User: A tryptophan on a short helix, with arginines nearby, marks this site on an N-acetyltransferase domain-containing protein from Deinococcus.

The target is: MQLGLTVRDARRADWPRGVTLLRAAELPLAGIPDDLAGFIVAEEGGEVIGLAGLELYGPVGMVRSVVVRSDRRGVGCGEALMHATLERAARQRLETLVLLTTTAADWFERWGFGQTSWSELPEEVRCSPLVQSGCPGSAVVMRRVLEREGTAFR

The starting minibinder is: SRFDEILRLGEEVLKDEEFFEEKPQLKEDLEVLIELAKENPDDEKILEMLLDAIKYIREQAEEWEEENN

Predicted complex (target, then binder):
């Protein structure tokens, strides 16, 4: 039996593994909190293989640092992380999610994000570390407006 | 300096060959953090993260020894 994939809140002790994953994926560390508040991890066989963050800016959430270890892609890890992120967004009653990506726009489109311009980035997130200095200028801004149907996303 | 002391401590912790044979991912993580701190010697946040990782790994090594005795 294969050990199942589980998703849980990140703990401070996950920080070293998170840094390893982010450095391997060349993703920015700017603004990531010391206790990984707002982050979740995916585990397989007791090993953390993926990470995702949700930064809160009033009614807007910044999705960031979505990473799956390269040799574990294709087993539903990214999907599990995104489902949990959307559930968190609903619990927080967020109205809009935004993210910056260089290579995964098509994947995020399947999650209801649409490409938009840097000029349409919500004011609430303009002070974020990622916007200020963390992401390359080639990143694409993506946005999803969230429906207000309580805590159910489906 | 505090930087030098923390780096020395991290390198000392890396010498626990038996524990890291059981937990090779923690060895990788500590090595990555040591390199990150060396790359960013003025970044106190990175240095604190390295120190916290060292403390965590030492706690895990102590728990591992208790479970295997």
């Amino acid at each position: 039996m294969q050990l199942g994939l589980t998703v849980r809140d990140a703990r401070r002790a996950d920080w070293p593994r998170g840094v390893t994953l982010l450095r391997a994926a060349e993703l920015p560390l700017a603004g990531i909190p010391d206790d990984l508040a707002g982050f979740i991890v995916a585990e397989e066989g007791g090993e953390v293989i993926g990470l995702a963050g949700l930064e809160l800016y009033g009614p807007v959430g910044m999705v960031r640092s979505v990473v799956v270890r390269s040799d574990r892609r294709g087993v539903g890890c990214g999907e599990a992380l995104m489902h949990a992120t959307l559930e968190r967004a609903a619990r927080q009653r967020l109205e809009t999610l935004v993210l910056l990506t260089t290579t995964a726009a098509d994947w995020f489109e399947r999650w209801g994000f649409g490409q938009t311009s840097w000029s349409e980035l919500p004011e609430e997130v303009r002070c974020s570390p990622l916007v200020q200095s963390g992401c390359p200028g080639s990143a694409v801004v993506m946005r999803r407006v969230l429906e207000r149907e309580g805590t159910a996303f489906r | 300096s505090r930087f030098d002391e923390i780096l020395r401590l991290g390198e000392e912790v890396l010498k626990d060959e038996e524990f890291f044979e059981e937990k090779p991912q923690l060895k990788e993580d500590l090595e990555v953090l040591i390199e990150l701190a060396k790359e960013n010697p003025d970044d106190e946040k990175i240095l604190e993260m390295l120190l916290d990782a060292i403390k965590y790994i030492r706690e895990q090594a102590e728990e591992w020894e208790e479970e295997n005795n």

How are replacements judged?

Expert: Each round is compared with the reference, the best design so far. All structures and binding outcomes are computed, with nothing measured in a lab. Replaced residues are always the binder's, and the residues they contact are the target's.

User: On binder helix 3, Q25 makes a backbone hydrogen bond with R17 and touches E47, while L33 rests on P16 and V19. Is predicted binding impaired by Q25Y+L33F?

Expert: Yes, severely. No reliable pose emerges. Two aromatic rings may crowd the interface, but neither can be blamed alone.

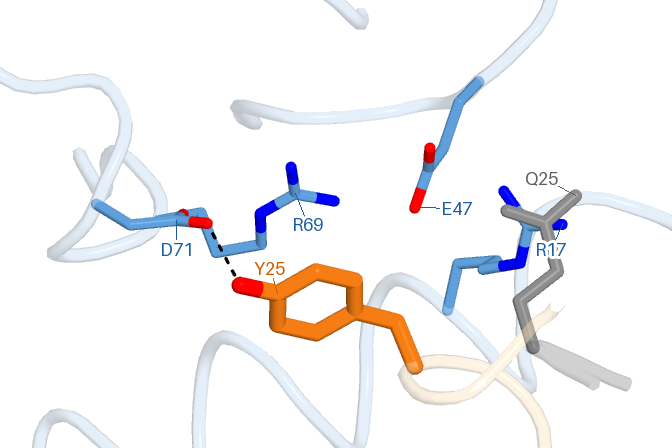
Q25Y near R17 and E47, with the old side chain gray, the new one orange and target residues blue. Throughout, dashed lines are the polar contacts of just the one model drawn; the text counts only contacts that most of the models share.

User: D29, on helix 3, touches P16, pairs with R17 and hydrogen-bonds to T20. D52, on helix 4, pairs with R12. Would dropping D29M+D52Q mean missing a better binder?

Expert: No, drop it; predicted binding falls sharply. The placement becomes uncertain, plausibly because two salt bridges lose their acids at once.

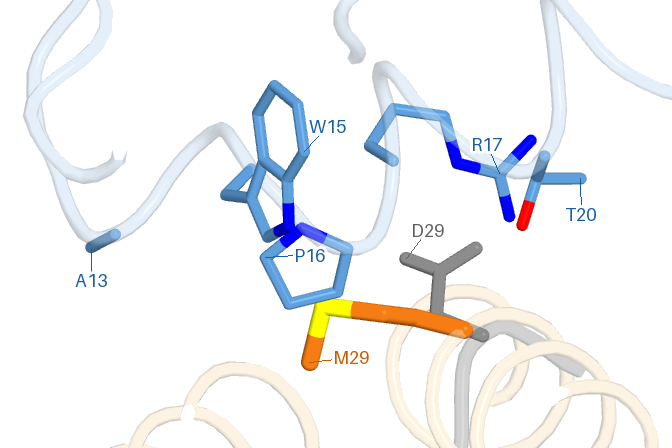
D29M, laid onto the earlier pose, near P16, R17 and T20.

User: E28, on helix 3, forms a salt bridge with R17 and lies against T20. Claim: E28R is a better binder than the reference. Agree or disagree?

Expert: Disagree; it is predicted to be far worse. There is no dependable pose, probably because a positive charge now faces R17.

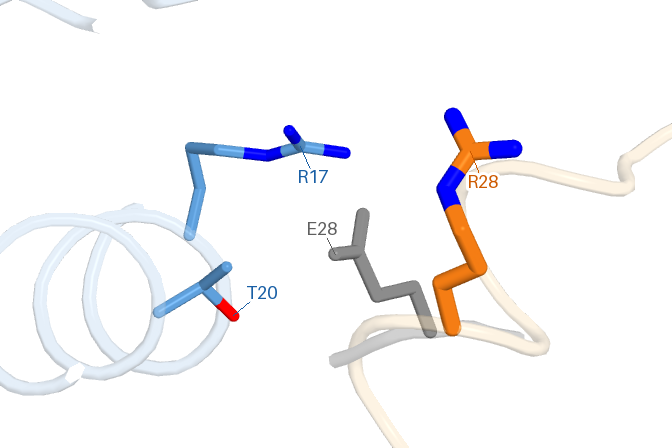
E28R beside R17 and T20.

User: L33 covers P16 and V19, and E39, farther along helix 3, pairs with R23. Does L33K+E39R hurt binding?

Expert: Yes, heavily, in the prediction. The binder finds no convincing position. Lysine on a nonpolar patch and arginine facing arginine are both plausible causes.

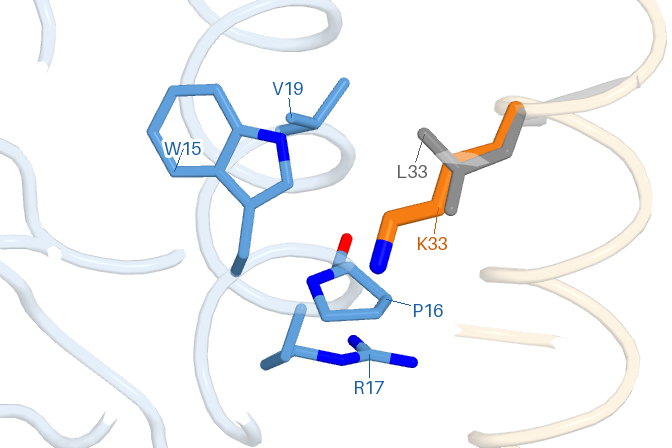
L33K, laid onto the earlier pose, near P16 and V19.

User: On helix 4, M49 leans on W15 and D52 pairs with R12. I'm tempted to drop M49Y+D52Y. Would I miss an improvement?

Expert: No, expected binding is much weaker. No trustworthy pose forms; added bulk or the lost acid could be responsible.

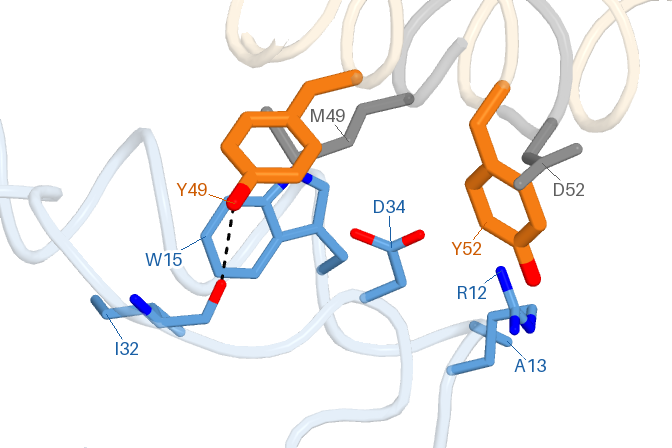
M49Y+D52Y near R12, W15 and D34.

User: V32, on helix 3, sits against T20. Claim: V32T beats the reference. Agree?

Expert: Agreed, it is predicted to bind better and becomes the reference. T32 still meets T20, and binder E35 gains a salt bridge with R23. Threonine keeps valine's shape while adding a hydroxyl, which may suit its polar neighbor.

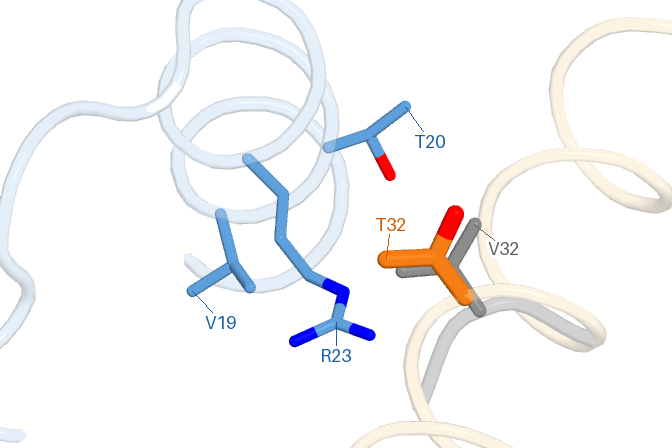
V32T near V19, T20 and R23.

User: A53, on helix 4, only grazes P16. Is binding impaired by A53H?

Expert: Not at all; predicted binding is enhanced, so A53H joins V32T in the reference. The histidine packs against P16, probably filling space that alanine leaves empty.

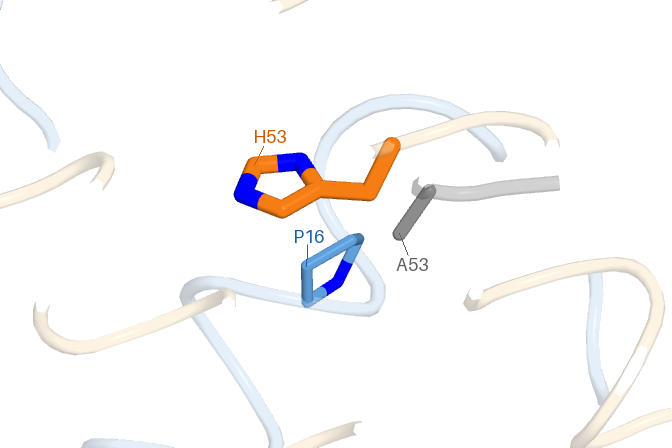
A53H beside P16.

User: T32 now touches V19 and T20 and hydrogen-bonds to T20. Would skipping T32L mean missing a better binder?

Expert: No, modelled binding declines steeply. Leucine touches V19, T20 and R23 but loses the hydrogen bond. Valine lacks that bond too, so leucine's larger size and different branching may also matter.

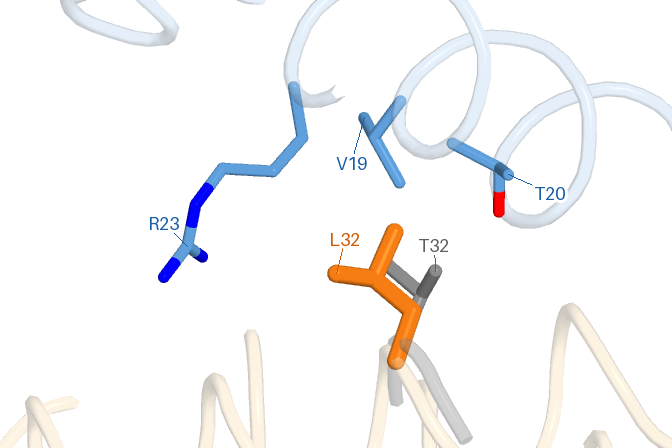
T32L near V19, T20 and R23.

User: E66, late in helix 4, has no lasting contact with the target. Claim: E66R binds better. Agree or disagree?

Expert: Disagree; the prediction is about equal, and the reference stays. Arginine makes no steady contact either, so charge here seems to matter little.

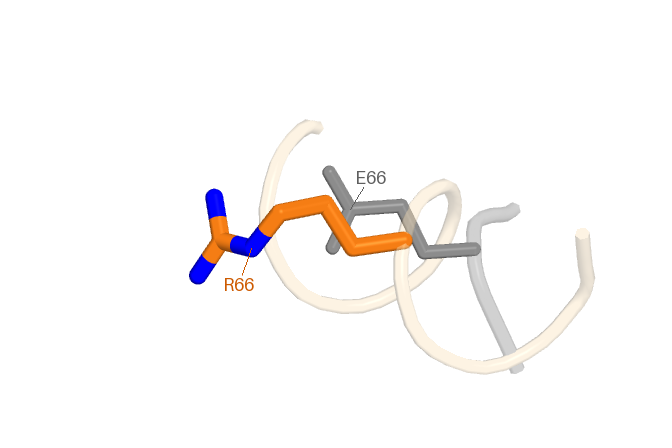
E66R, with no target residue close enough to draw.

User: L36, on helix 3, rests against the target's loop residue L29. Does L36S impair binding?

Expert: Yes, the computed loss is large. No clear pose remains. Small, polar serine probably leaves that hydrophobic surface uncovered.

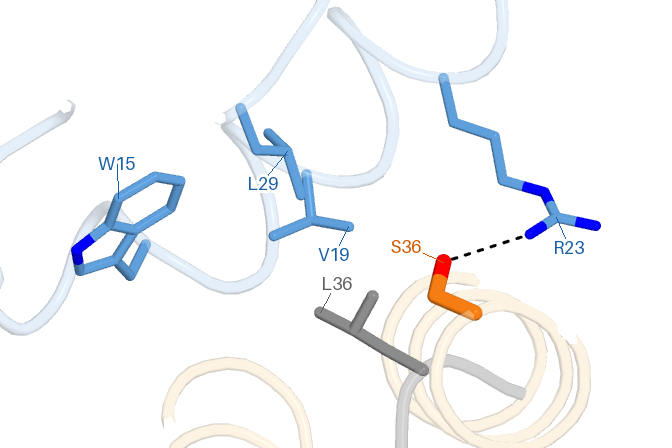
L36S near W15, V19, R23 and L29.

User: Starting from that same leucine against L29, would dropping L36M cost me a better binder?

Expert: No, it is predicted to bind about the same and isn't carried forward. Methionine reaches W15, V19, R23 and L29. Either sizeable nonpolar side chain apparently serves.

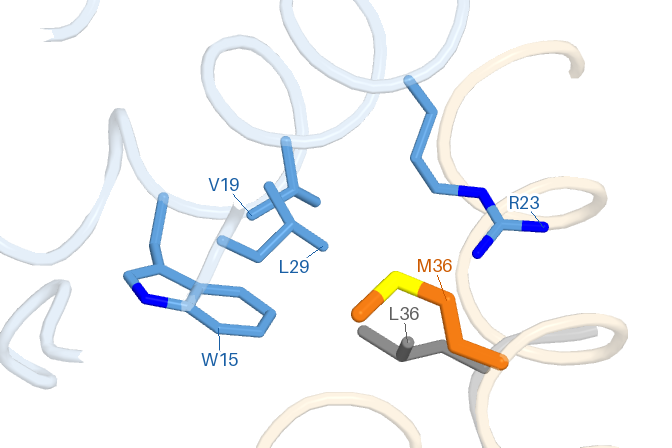
L36M among W15, V19, R23 and L29.

User: Q25 now touches and hydrogen-bonds to both R17 and E47. Claim: Q25E improves on the reference. Agree?

Expert: Disagree; the two are about equal in the prediction, so Q25 stays. Glutamate merely brushes R17, suggesting that those hydrogen bonds contribute little.

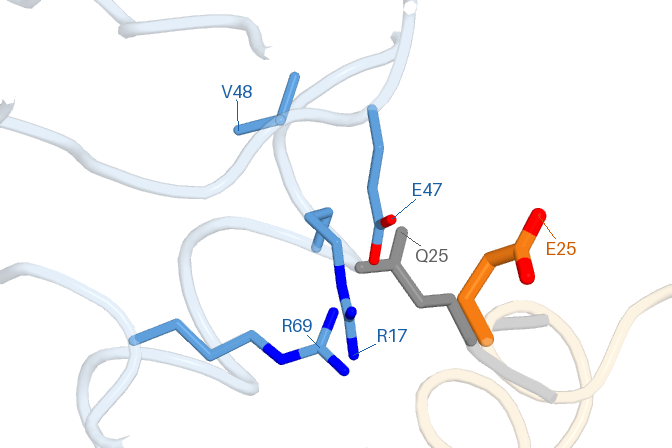
Q25E near R17 and E47.

User: L7, on helix 1, has no steady target contact, while M49 touches R12, W15 and D34. Is binding impaired by L7M+M49H?

Expert: No, predicted binding improves, and both enter the reference. H49 keeps those neighbors and adds hydrogen bonds to the side chain and backbone of D34, while M7 stays off the interface. The new bonds are a plausible cause, though this round cannot separate the replacements.

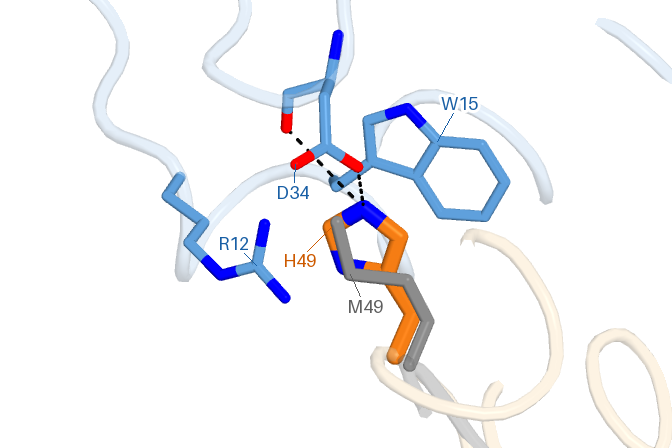
M49H near R12, W15 and D34.

User: Q25 now lies against R17, and I46, on helix 4, skims W15. If I drop Q25E+I46L, do I miss a better binder?

Expert: No, expected binding is about the same, and the reference stands. E25 makes a backbone hydrogen bond with R17, and L46 still only skims W15. Binder L50 and H53 gain contact with W15, and H53 with R12, while L36 loses V19 and L29, and H49 loses R12. These shifts may cancel out.

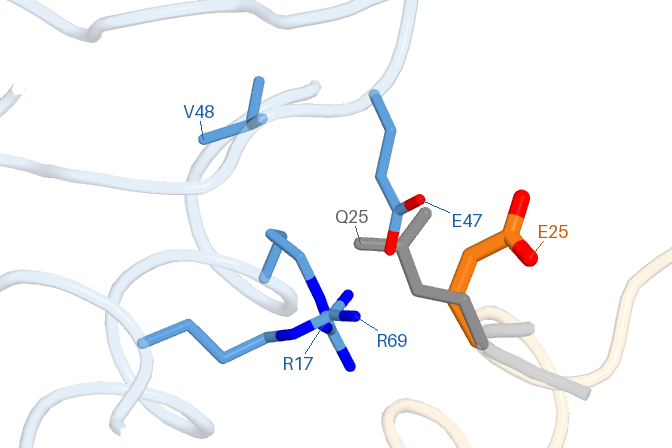
Q25E near R17 and E47.

User: D29 still touches P16, pairs with R17 and hydrogen-bonds to T20. Claim: D29V is the better binder. Agree or disagree?

Expert: Disagree; it is predicted to bind far worse. The pose shifts, leaving valine faintly touching the target's V19 and L29. Binder Q25 and E28 lose R17, and T32 loses its bond to T20. The aspartate seems to anchor this network, consistent with the round containing D29M.

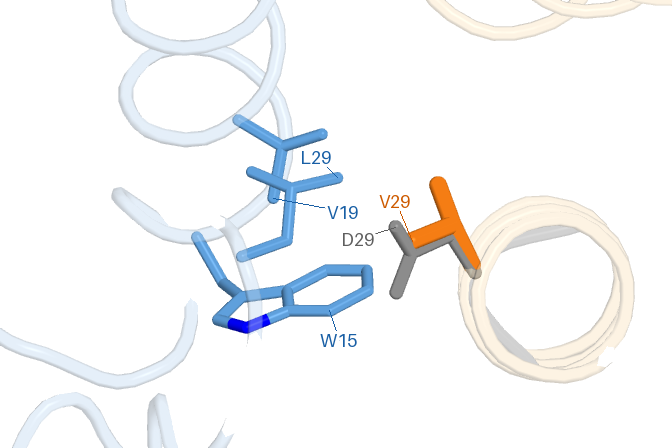
D29V near W15, V19 and L29, with the old binder laid onto the new pose.

User: H49 touches R12, W15 and D34 and hydrogen-bonds to D34. Does H49D impair binding?

Expert: Yes, predicted binding is weaker. Aspartate touches and hydrogen-bonds to W15 but loses R12 and D34. Binder K45 gains a salt bridge with D34, L33 trades W15 for V19, and L36 loses V19. An acid probably sits poorly beside D34, which methionine and histidine both contact.

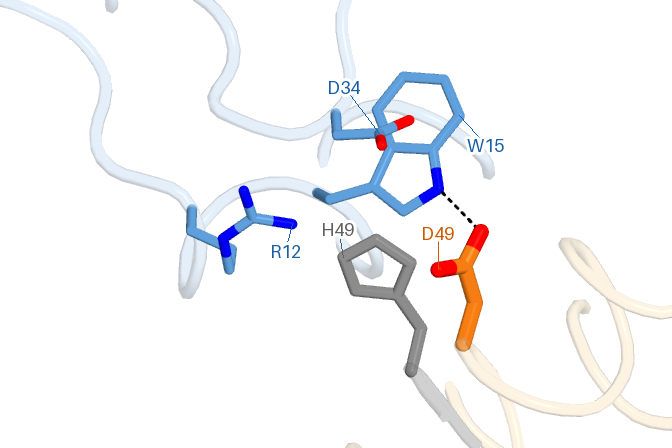
H49D near R12, W15 and D34.

User: Which design comes out best?

Expert: The one carrying L7M+V32T+M49H+A53H. It is predicted to bind far better than the start, with a confidently modelled interface.

Its sequence is: SRFDEIMRLGEEVLKDEEFFEEKPQLKEDLETLIELAKENPDDEKILEHLLDHIKYIREQAEEWEEENN

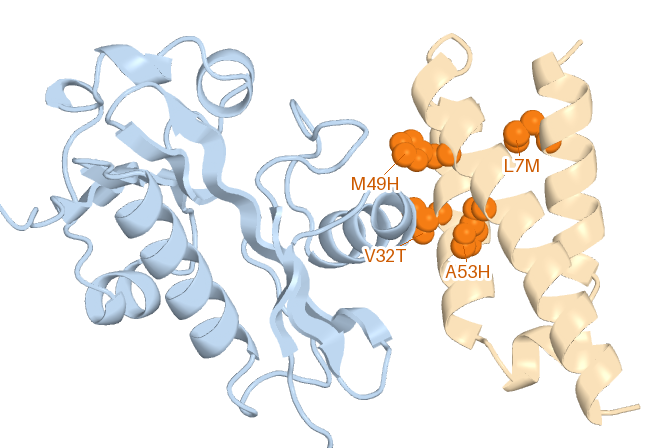
The final complex, with the target pale blue, the binder pale orange and side chains differing from the start as orange spheres.

User: What does this target want from a binder?

Expert: The predictions favor acids facing its arginines, especially binder E28 and D29 at R17. E39 at R23 and D52 at R12 fit that pattern, though they are only replaced alongside other residues.

They also favor nonpolar cover over the target's W15, P16, V19 and L29, supplied by leucine at binder position 33 and leucine or methionine at 36. Threonine suits 32, beside T20, and histidine suits both 53, against P16, and apparently 49, bonded to D34. Position 25 tolerates glutamate, and 66 tolerates arginine.

The predictions argue against a positive charge at 28, losing the acid at 29, leucine at 32, a small polar residue at 36 and an acid at 49.